Nanobody substitutions at a polar site on Liquorilactobacillus dUTPase

A surface crowded with lysines and glutamates poses a chemical problem for a binder. Its charged groups are already well solvated, and a partner that displaces their water has to offer something in return, with charges of both signs lying close together. The site studied here, a patch of helices and loops on the dUTPase of Liquorilactobacillus, was of this kind, and the binder was a 124-residue nanobody. All structures and binding effects below were computed, and however reasonable they seem, none was measured.

Target sequence: MKVEEKNYLDVKKMLDAARLQRTTGQPSFGQQRDTALFFELNVRLAELLGNFNRKKGIDFMDDFCLSAAAFLKIANEKKWTYLVLLTDKKISILEQKDKSKFIAQDYLILQKMLNKSYFERNAPAFVHAWHIFIKLGLVDFKFSATEIENAFLKKLMEGKKN

Starting nanobody sequence: EVQLVESGGGLVQPGGSLRLSCAASGFTVEDSSMSWVRQAPGKGLEWIGRIFASGRTLYNPSLKSLVTISRDNSKNTLYLQMNSLRAEDTATYYCAKRRPDYDYDYDDPAGYYWGQGTTVTVSS

Predicted structure:
Amino acid sequence: MKVEEKNYLDVKKMLDAARLQRTTGQPSFGQQRDTALFFELNVRLAELLGNFNRKKGIDFMDDFCLSAAAFLKIANEKKWTYLVLLTDKKISILEQKDKSKFIAQDYLILQKMLNKSYFERNAPAFVHAWHIFIKLGLVDFKFSATEIENAFLKKLMEGKKN
Amino acid sequence: EVQLVESGGGLVQPGGSLRLSCAASGFTVEDSSMSWVRQAPGKGLEWIGRIFASGRTLYNPSLKSLVTISRDNSKNTLYLQMNSLRAEDTATYYCAKRRPDYDYDYDDPAGYYWGQGTTVTVSS
């Protein structure tokens, strides 16, 4: 076997899991559903990065996975599913980035990109935010791609039990 | 500014071992992705391996059993341990740090800071 350790995310599988989680508490209005999904993503990112920045909390992986699910629900809704797939090459490039000096600045950049995505219908800005988010997981939170994928799928299955 | 200074090269017998050092300044090695690369005389660049900010390492499969990359964060220094050296390991060895940029898909040697290199000669 040439590859000793898997270092990619099966985002297609994660997209499917996120689609199956679309249940209670979600707006059903078409015009307001995009707004609610982007709002949820902003709330999740603020909780994740705010808690990480303050070194408050004990399970950053759960919050990371909830934020990832919020990203992928938007991709499913907007039909940007092919744009959020991650190749082994892309994961390798993201993993090679330096640690962020200030996580709060990354949040503001994410906010800028997601606002551009929402108000300007800008798919490239959404993909840019997605790549920044994955880089934070791999580099700053020090999660492996395998750990993210496994925790994400497990978390979404736990939600189905409730 | 970013500076990388390799040392530890020299003449070594076949089958011998050598540890190369890369002293870094202008940035923190622990927070960075660092690489070792070599260039044999008349040949192109060959990637040896990388250590990521996370601490994970990735090696060129053809060299994996012969080399180990490590770092001493208190000294801000990157290391390359080489074992069972052969004549074909004769080369100039460089450490490299990725330049910051907006192009996350950039994977070109021009996208790195390079040291001056240290020469390793394996000869009986």

Residues are numbered sequentially along each chain, with no antibody numbering scheme. Every substitution was made in the nanobody, and each design was compared with its parent sequence, the best one up to that point.

In the starting model, binder residues S33, R50 and F52 lay against target Q96, and binder Y112 hydrogen bonded to it. F52 also touched target E95, which formed a salt bridge with binder R56. Binder D31 paired with target K99, binder K97 paired with target D98, and binder Y104 rested on the target's own K97.

The predicted affinity conferred by R98L and Y112L, both in CDR3, trailed that of the parent sequence. R98 had only grazed target I93 and Q96, while Y112 had hydrogen bonded to Q96. A leucine side chain cannot make that bond, which may have mattered, but the design could not be placed reliably on the target and the two substitutions were not separated.

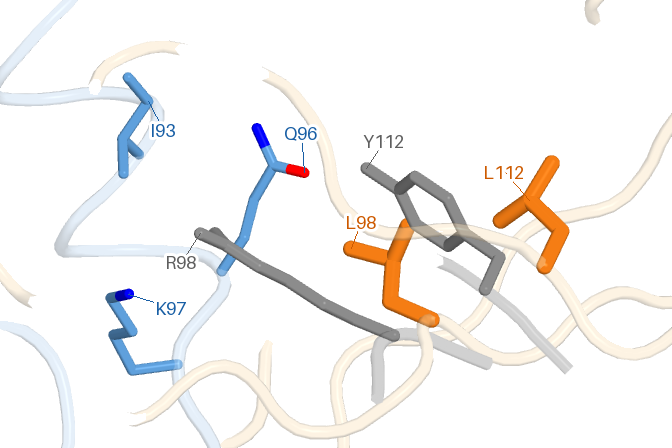
R98L and Y112L near target I93, Q96 and K97, with old side chains in gray, new ones in orange and target residues in blue. In every panel, a dashed line is a polar contact in that particular model; the discussion ignores those that don't recur across predictions.

R56F in CDR2 and D103G in CDR3 were evaluated together, and the result was predicted to be a far looser binder than the parent sequence. No dependable binding geometry emerged. Phenylalanine could not have kept the salt bridge from R56 to target E95. D103 had made only marginal contact with target K97, though glycine may also have made the loop more flexible.

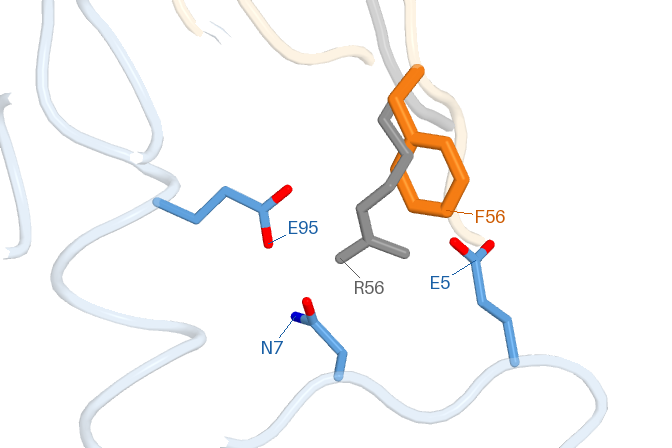
R56F, with the variant laid onto the parent's pose, beside target E5, N7 and E95.

With S32H in CDR1 and D103Q in CDR3 in place, modelled binding was weaker than for the parent sequence. S32 had just brushed target D98, as D103 had target K97, and the position of the new design was uncertain. Such slight contacts did not explain the loss.

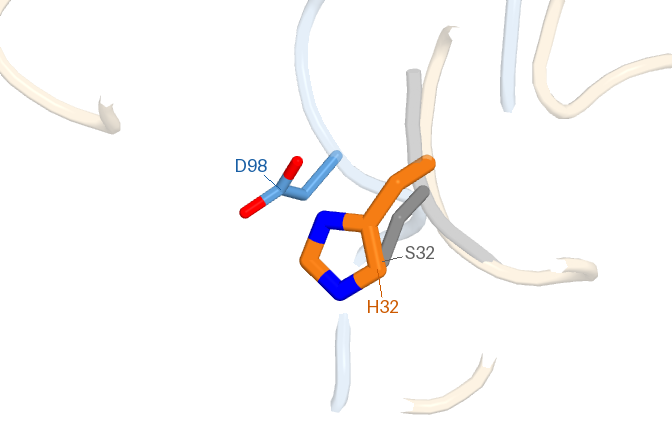
S32H beside target D98.

When D31T was put into CDR1, predicted affinity fell. D31 had lain against target K99, with a salt bridge between their side chains and a hydrogen bond between their backbones. Threonine could in principle keep the backbone bond but has no charge to offer the lysine. That was a plausible cause, although there was no trustworthy model of the new complex.

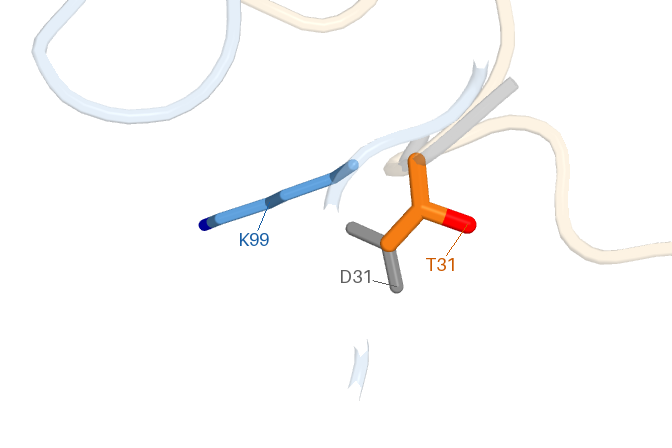
D31T beside target K99.

What R56E produced was much weaker computed binding. The substitution put a negative charge where arginine had paired with target E95, and the nanobody no longer had a well-defined placement. An attraction had probably become a repulsion between carboxylates.

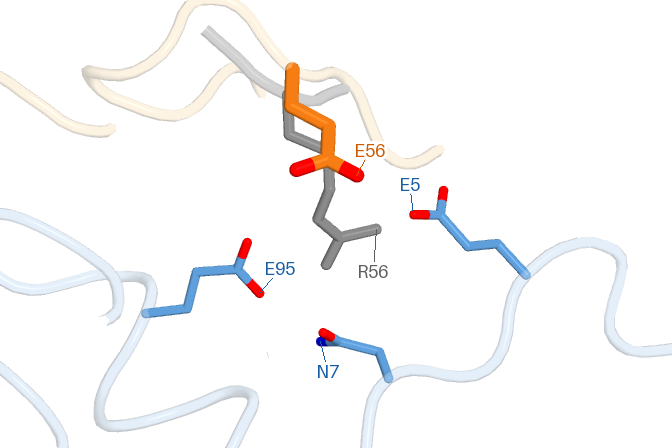
R56E, with the variant laid onto the parent's pose, beside target E5, N7 and E95.

The predicted affinity conferred by L58R in CDR2 and Y106S in CDR3 far exceeded that of the parent sequence. Neither original residue had kept a consistent contact with the target. In the new model the nanobody shifted, R58 lay against target N7 and formed a salt bridge with target E95, and S106 hydrogen bonded to target S92 and Q96. Binder R56 gained a hydrogen bond to the backbone of target K142 and binder D105 a salt bridge to target K89, while the bridge from binder D31 to target K99 was lost. Arginine likely suited the acidic patch, and the small serine may have let CDR3 approach the helix. Both substitutions were carried forward in the new parent sequence.

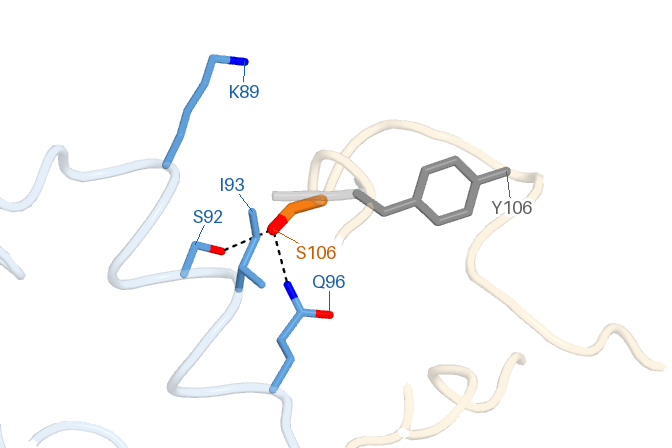
Y106S, with the old binder laid onto the new pose, beside target K89, S92, I93 and Q96.

The next design combined R56S and R58Q, and it was predicted to bind far more loosely than the parent sequence. R56 had bonded to the backbone of target K142 and rested on S144, while R58 had engaged target N7 and E95. Without them no convincing complex was obtained, perhaps because CDR2 had lost two positive charges facing a group of target glutamates.

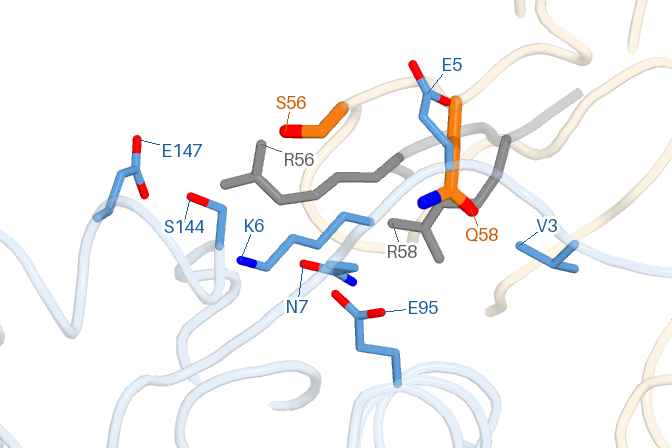
R56S and R58Q among target V3, E5, K6, N7, E95, S144 and E147.

With S32A and R58L in place, computed binding was weaker than for the parent sequence. Binder position 32 stayed at the fringe of target D98. The restored leucine touched target E5 but could not replace the salt bridge to E95. Hydrogen bonds from binder R50 to target Q96 and from binder R56 to target K142 also disappeared, as did the packing of binder D105 against target K89. The contacts pointed toward position 58, without excluding an effect of S32A.

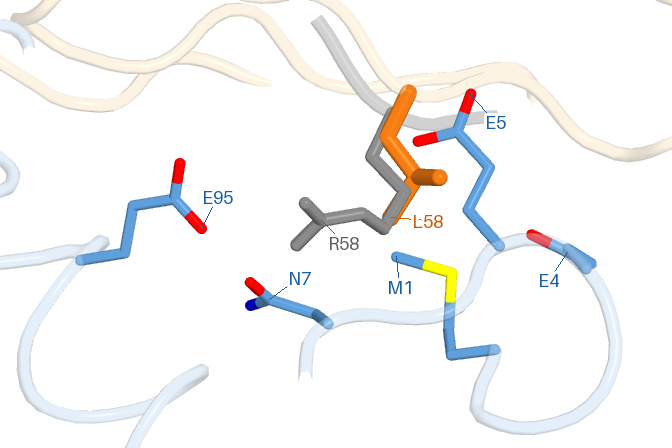
R58L near target M1, E4, E5, N7 and E95.

When R56S alone was put into the binder, predicted affinity fell. Arginine had reached the backbone of target K142 and lain against S144, whereas serine made no lasting contact. Serine can form hydrogen bonds, but it was probably too short to do so here.

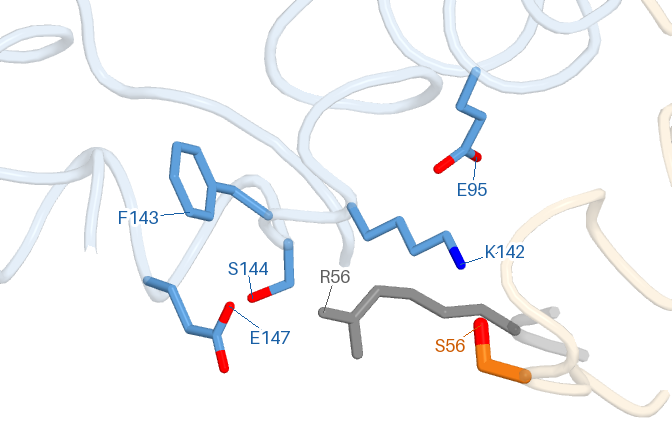
R56S near target E95, K142, F143, S144 and E147.

What A53Q in CDR2 produced was weaker predicted binding. Alanine had scarcely reached target K97, K99 and V139, while glutamine hydrogen bonded to the backbone of the first and pressed against the others. Binder D31 regained its salt bridge to target K99 and binder S32 bonded to target D98, but binder F52 came away from target Q96. The added contacts did not account for the result. One possibility was that the larger side chain disturbed the fit around Q96.

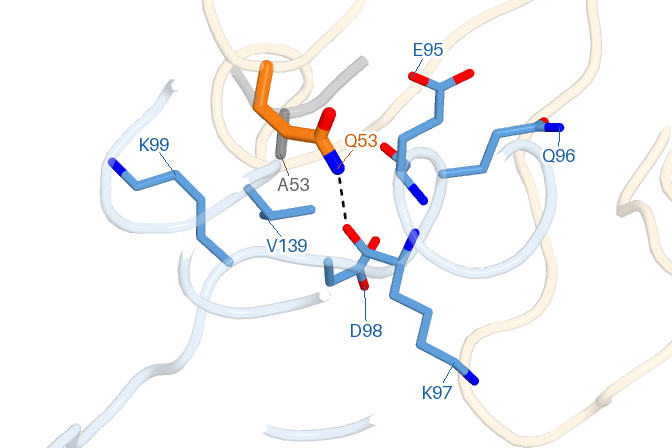
A53Q beside target E95 through K99 and V139.

The modelled affinity conferred by D103L trailed that of the parent sequence. In this parent, D103 formed a salt bridge with target K90, and leucine found no regular partner. Other CDR3 contacts went with it: D105 packing against target K89, and the hydrogen bonds from S106 to target S92 and from Y112 to target Q96. The aspartate may have helped hold the loop against this lysine-rich stretch.

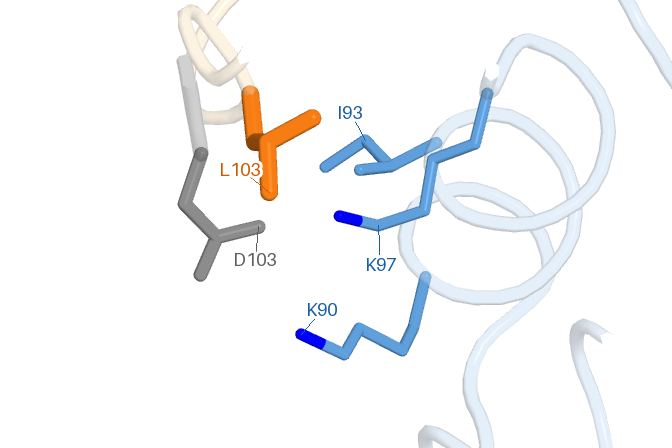
D103L near target K90, I93 and K97.

R58Q was then evaluated alone, and the result was a looser predicted binder than the parent sequence. Glutamine kept neither the contact with target N7 nor the salt bridge to E95, and the nanobody moved. Binder R98 gained a hydrogen bond to target Q96, but binder R56 left target K142 and S144, and binder S106 lost its bond to target S92. Since a neutral polar residue did not suffice, the charge and reach of R58 appeared to help position the nanobody.

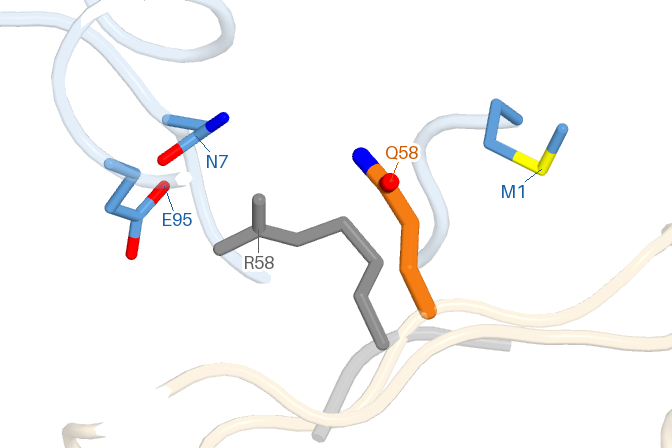
R58Q near target M1, N7 and E95.

With F52L in place in CDR2, predicted binding was stronger than for the parent sequence. Leucine lay against target E95 and Q96 just as phenylalanine had, and binder S106 lost its hydrogen bonds to target S92 and Q96. The contacts therefore gave no clear reason for the gain, though a smaller aliphatic group may have fitted more easily than a rigid ring. F52L joined L58R and Y106S in the parent sequence.

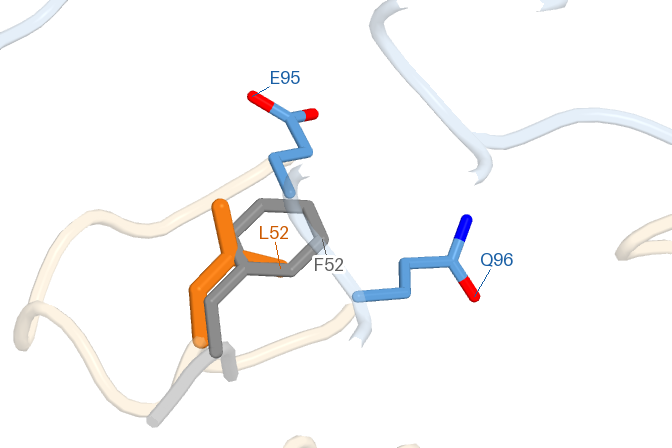
F52L beside target E95 and Q96.

When R98Q and D103Q were put into CDR3, computed affinity fell. R98 had hydrogen bonded to target Q96, which its replacement only skimmed. D103, by now paired with target K97, gave way to a glutamine with no stable contact. Either loss could have been responsible.

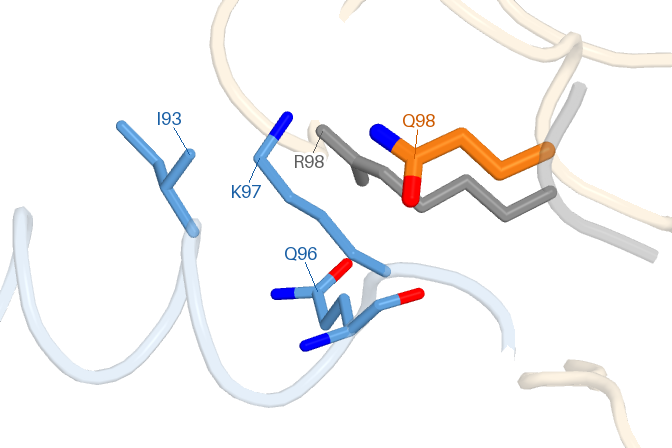
R98Q near target I93, Q96 and K97.

What S33Y in CDR1 produced was far weaker modelled binding. Tyrosine still touched target Q96, as serine had, but binder R50 lost its hydrogen bond and packing there, and binder L52 also lost contact with Q96. The bulky ring seemed to have crowded its neighbors away from the glutamine.

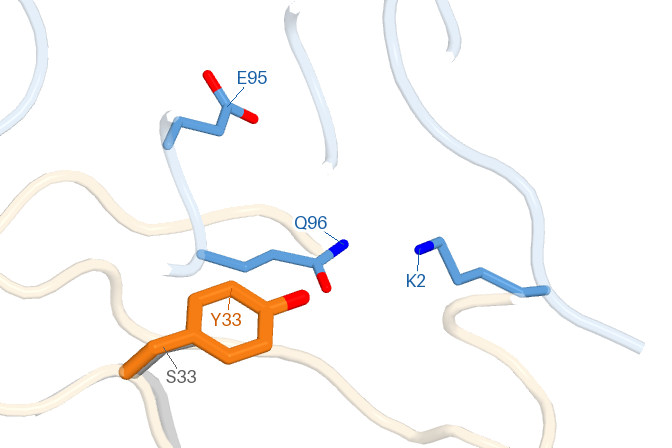
S33Y near target K2, E95 and Q96.

The predicted affinity conferred by R50K and S54F, both in CDR2, fell far short of that of the parent sequence. R50 had lain against target V3 and Q96 and hydrogen bonded to the latter, and S54 had rested on target K142. The design had no reliable bound arrangement. Lysine keeps the charge but lacks arginine's flat guanidinium group, and phenylalanine may have been too large, so either or both could have contributed.

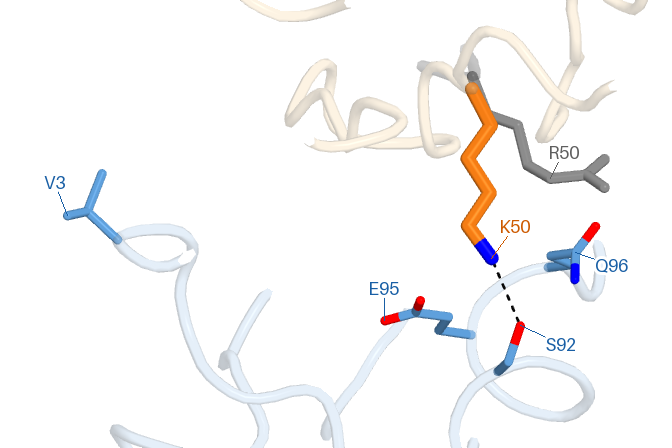
R50K near target V3, S92, E95 and Q96.

R56S was evaluated again, now alongside L52, and the result was predicted to be a far looser binder than the parent sequence. Here R56 had formed a salt bridge with target E147 in addition to its contacts with target K142 and S144. Serine kept none of these, and binder R50 lost its hydrogen bond to target Q96. The extra salt bridge may explain why the same substitution cost more in this background.

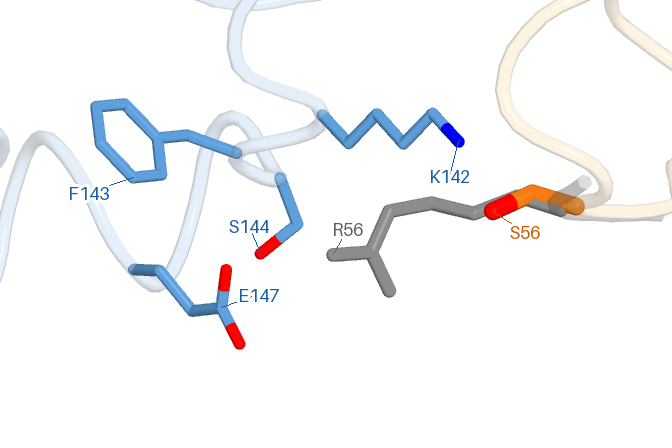
R56S near target K142, F143, S144 and E147.

With T57Y in place in CDR2, expected binding was about the same as for the parent sequence. Although the position lay between R56 and R58 of the binder, neither threonine nor tyrosine engaged the target consistently, so the side chain probably pointed away. The parent sequence was kept.

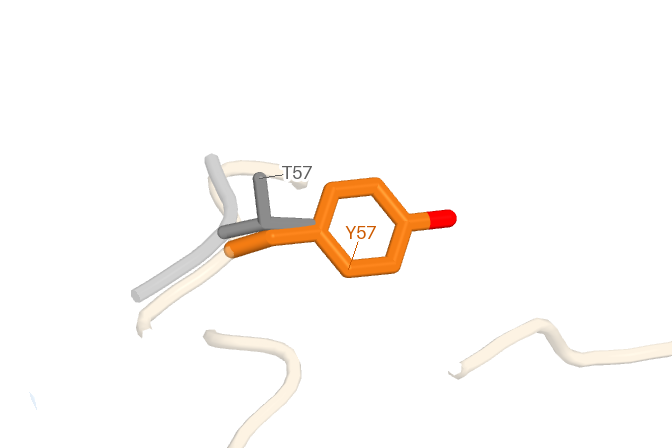
T57Y, with no target residue close enough to be drawn.

The best design overall carried F52L, L58R and Y106S, and its predicted binding was far stronger than that of the starting nanobody. Its interface was modelled with moderate confidence.

Final nanobody sequence: EVQLVESGGGLVQPGGSLRLSCAASGFTVEDSSMSWVRQAPGKGLEWIGRILASGRTRYNPSLKSLVTISRDNSKNTLYLQMNSLRAEDTATYYCAKRRPDYDYDSDDPAGYYWGQGTTVTVSS

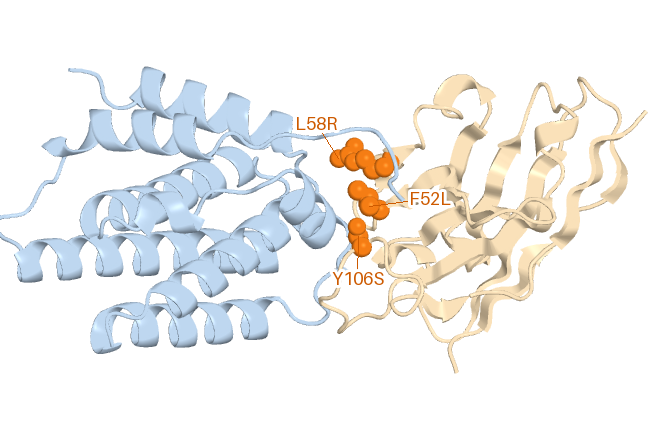
The whole final complex, with the target in pale blue, the binder in pale orange and the side chains of L52, R58 and S106 as orange spheres.

Overall, the predictions favored a binder that surrounded target Q96 and matched the charges on either side of it. In the final model, binder R50, R98 and Y112 hydrogen bonded to that glutamine, while binder S33 and L52 packed against it. Modest size was preferred in this region, with serine over tyrosine at 33, leucine over phenylalanine at 52 and alanine over glutamine at 53. Long, positive side chains were favored at binder positions 56 and 58, where R56 reached target E147 and the K142 backbone, and R58 paired with target E5 and E95. Aspartates were favored at binder positions 31 and 103, opposite target K99 and K97.

Salt bridges from binder D105 to target K89 and from binder K97 to target D98 fitted the same pattern but were never varied. Nor were binder W47, Y59, P61 and D107, which met the target's N-terminal residues. Serine at binder position 106 was never tested apart from L58R, and position 57 tolerated a large ring. The predictions argued against shortening, neutralizing or reversing the arginines at 56 and 58, removing the acids that faced target lysines, and adding bulk near target Q96, even where that bulk brought new contacts.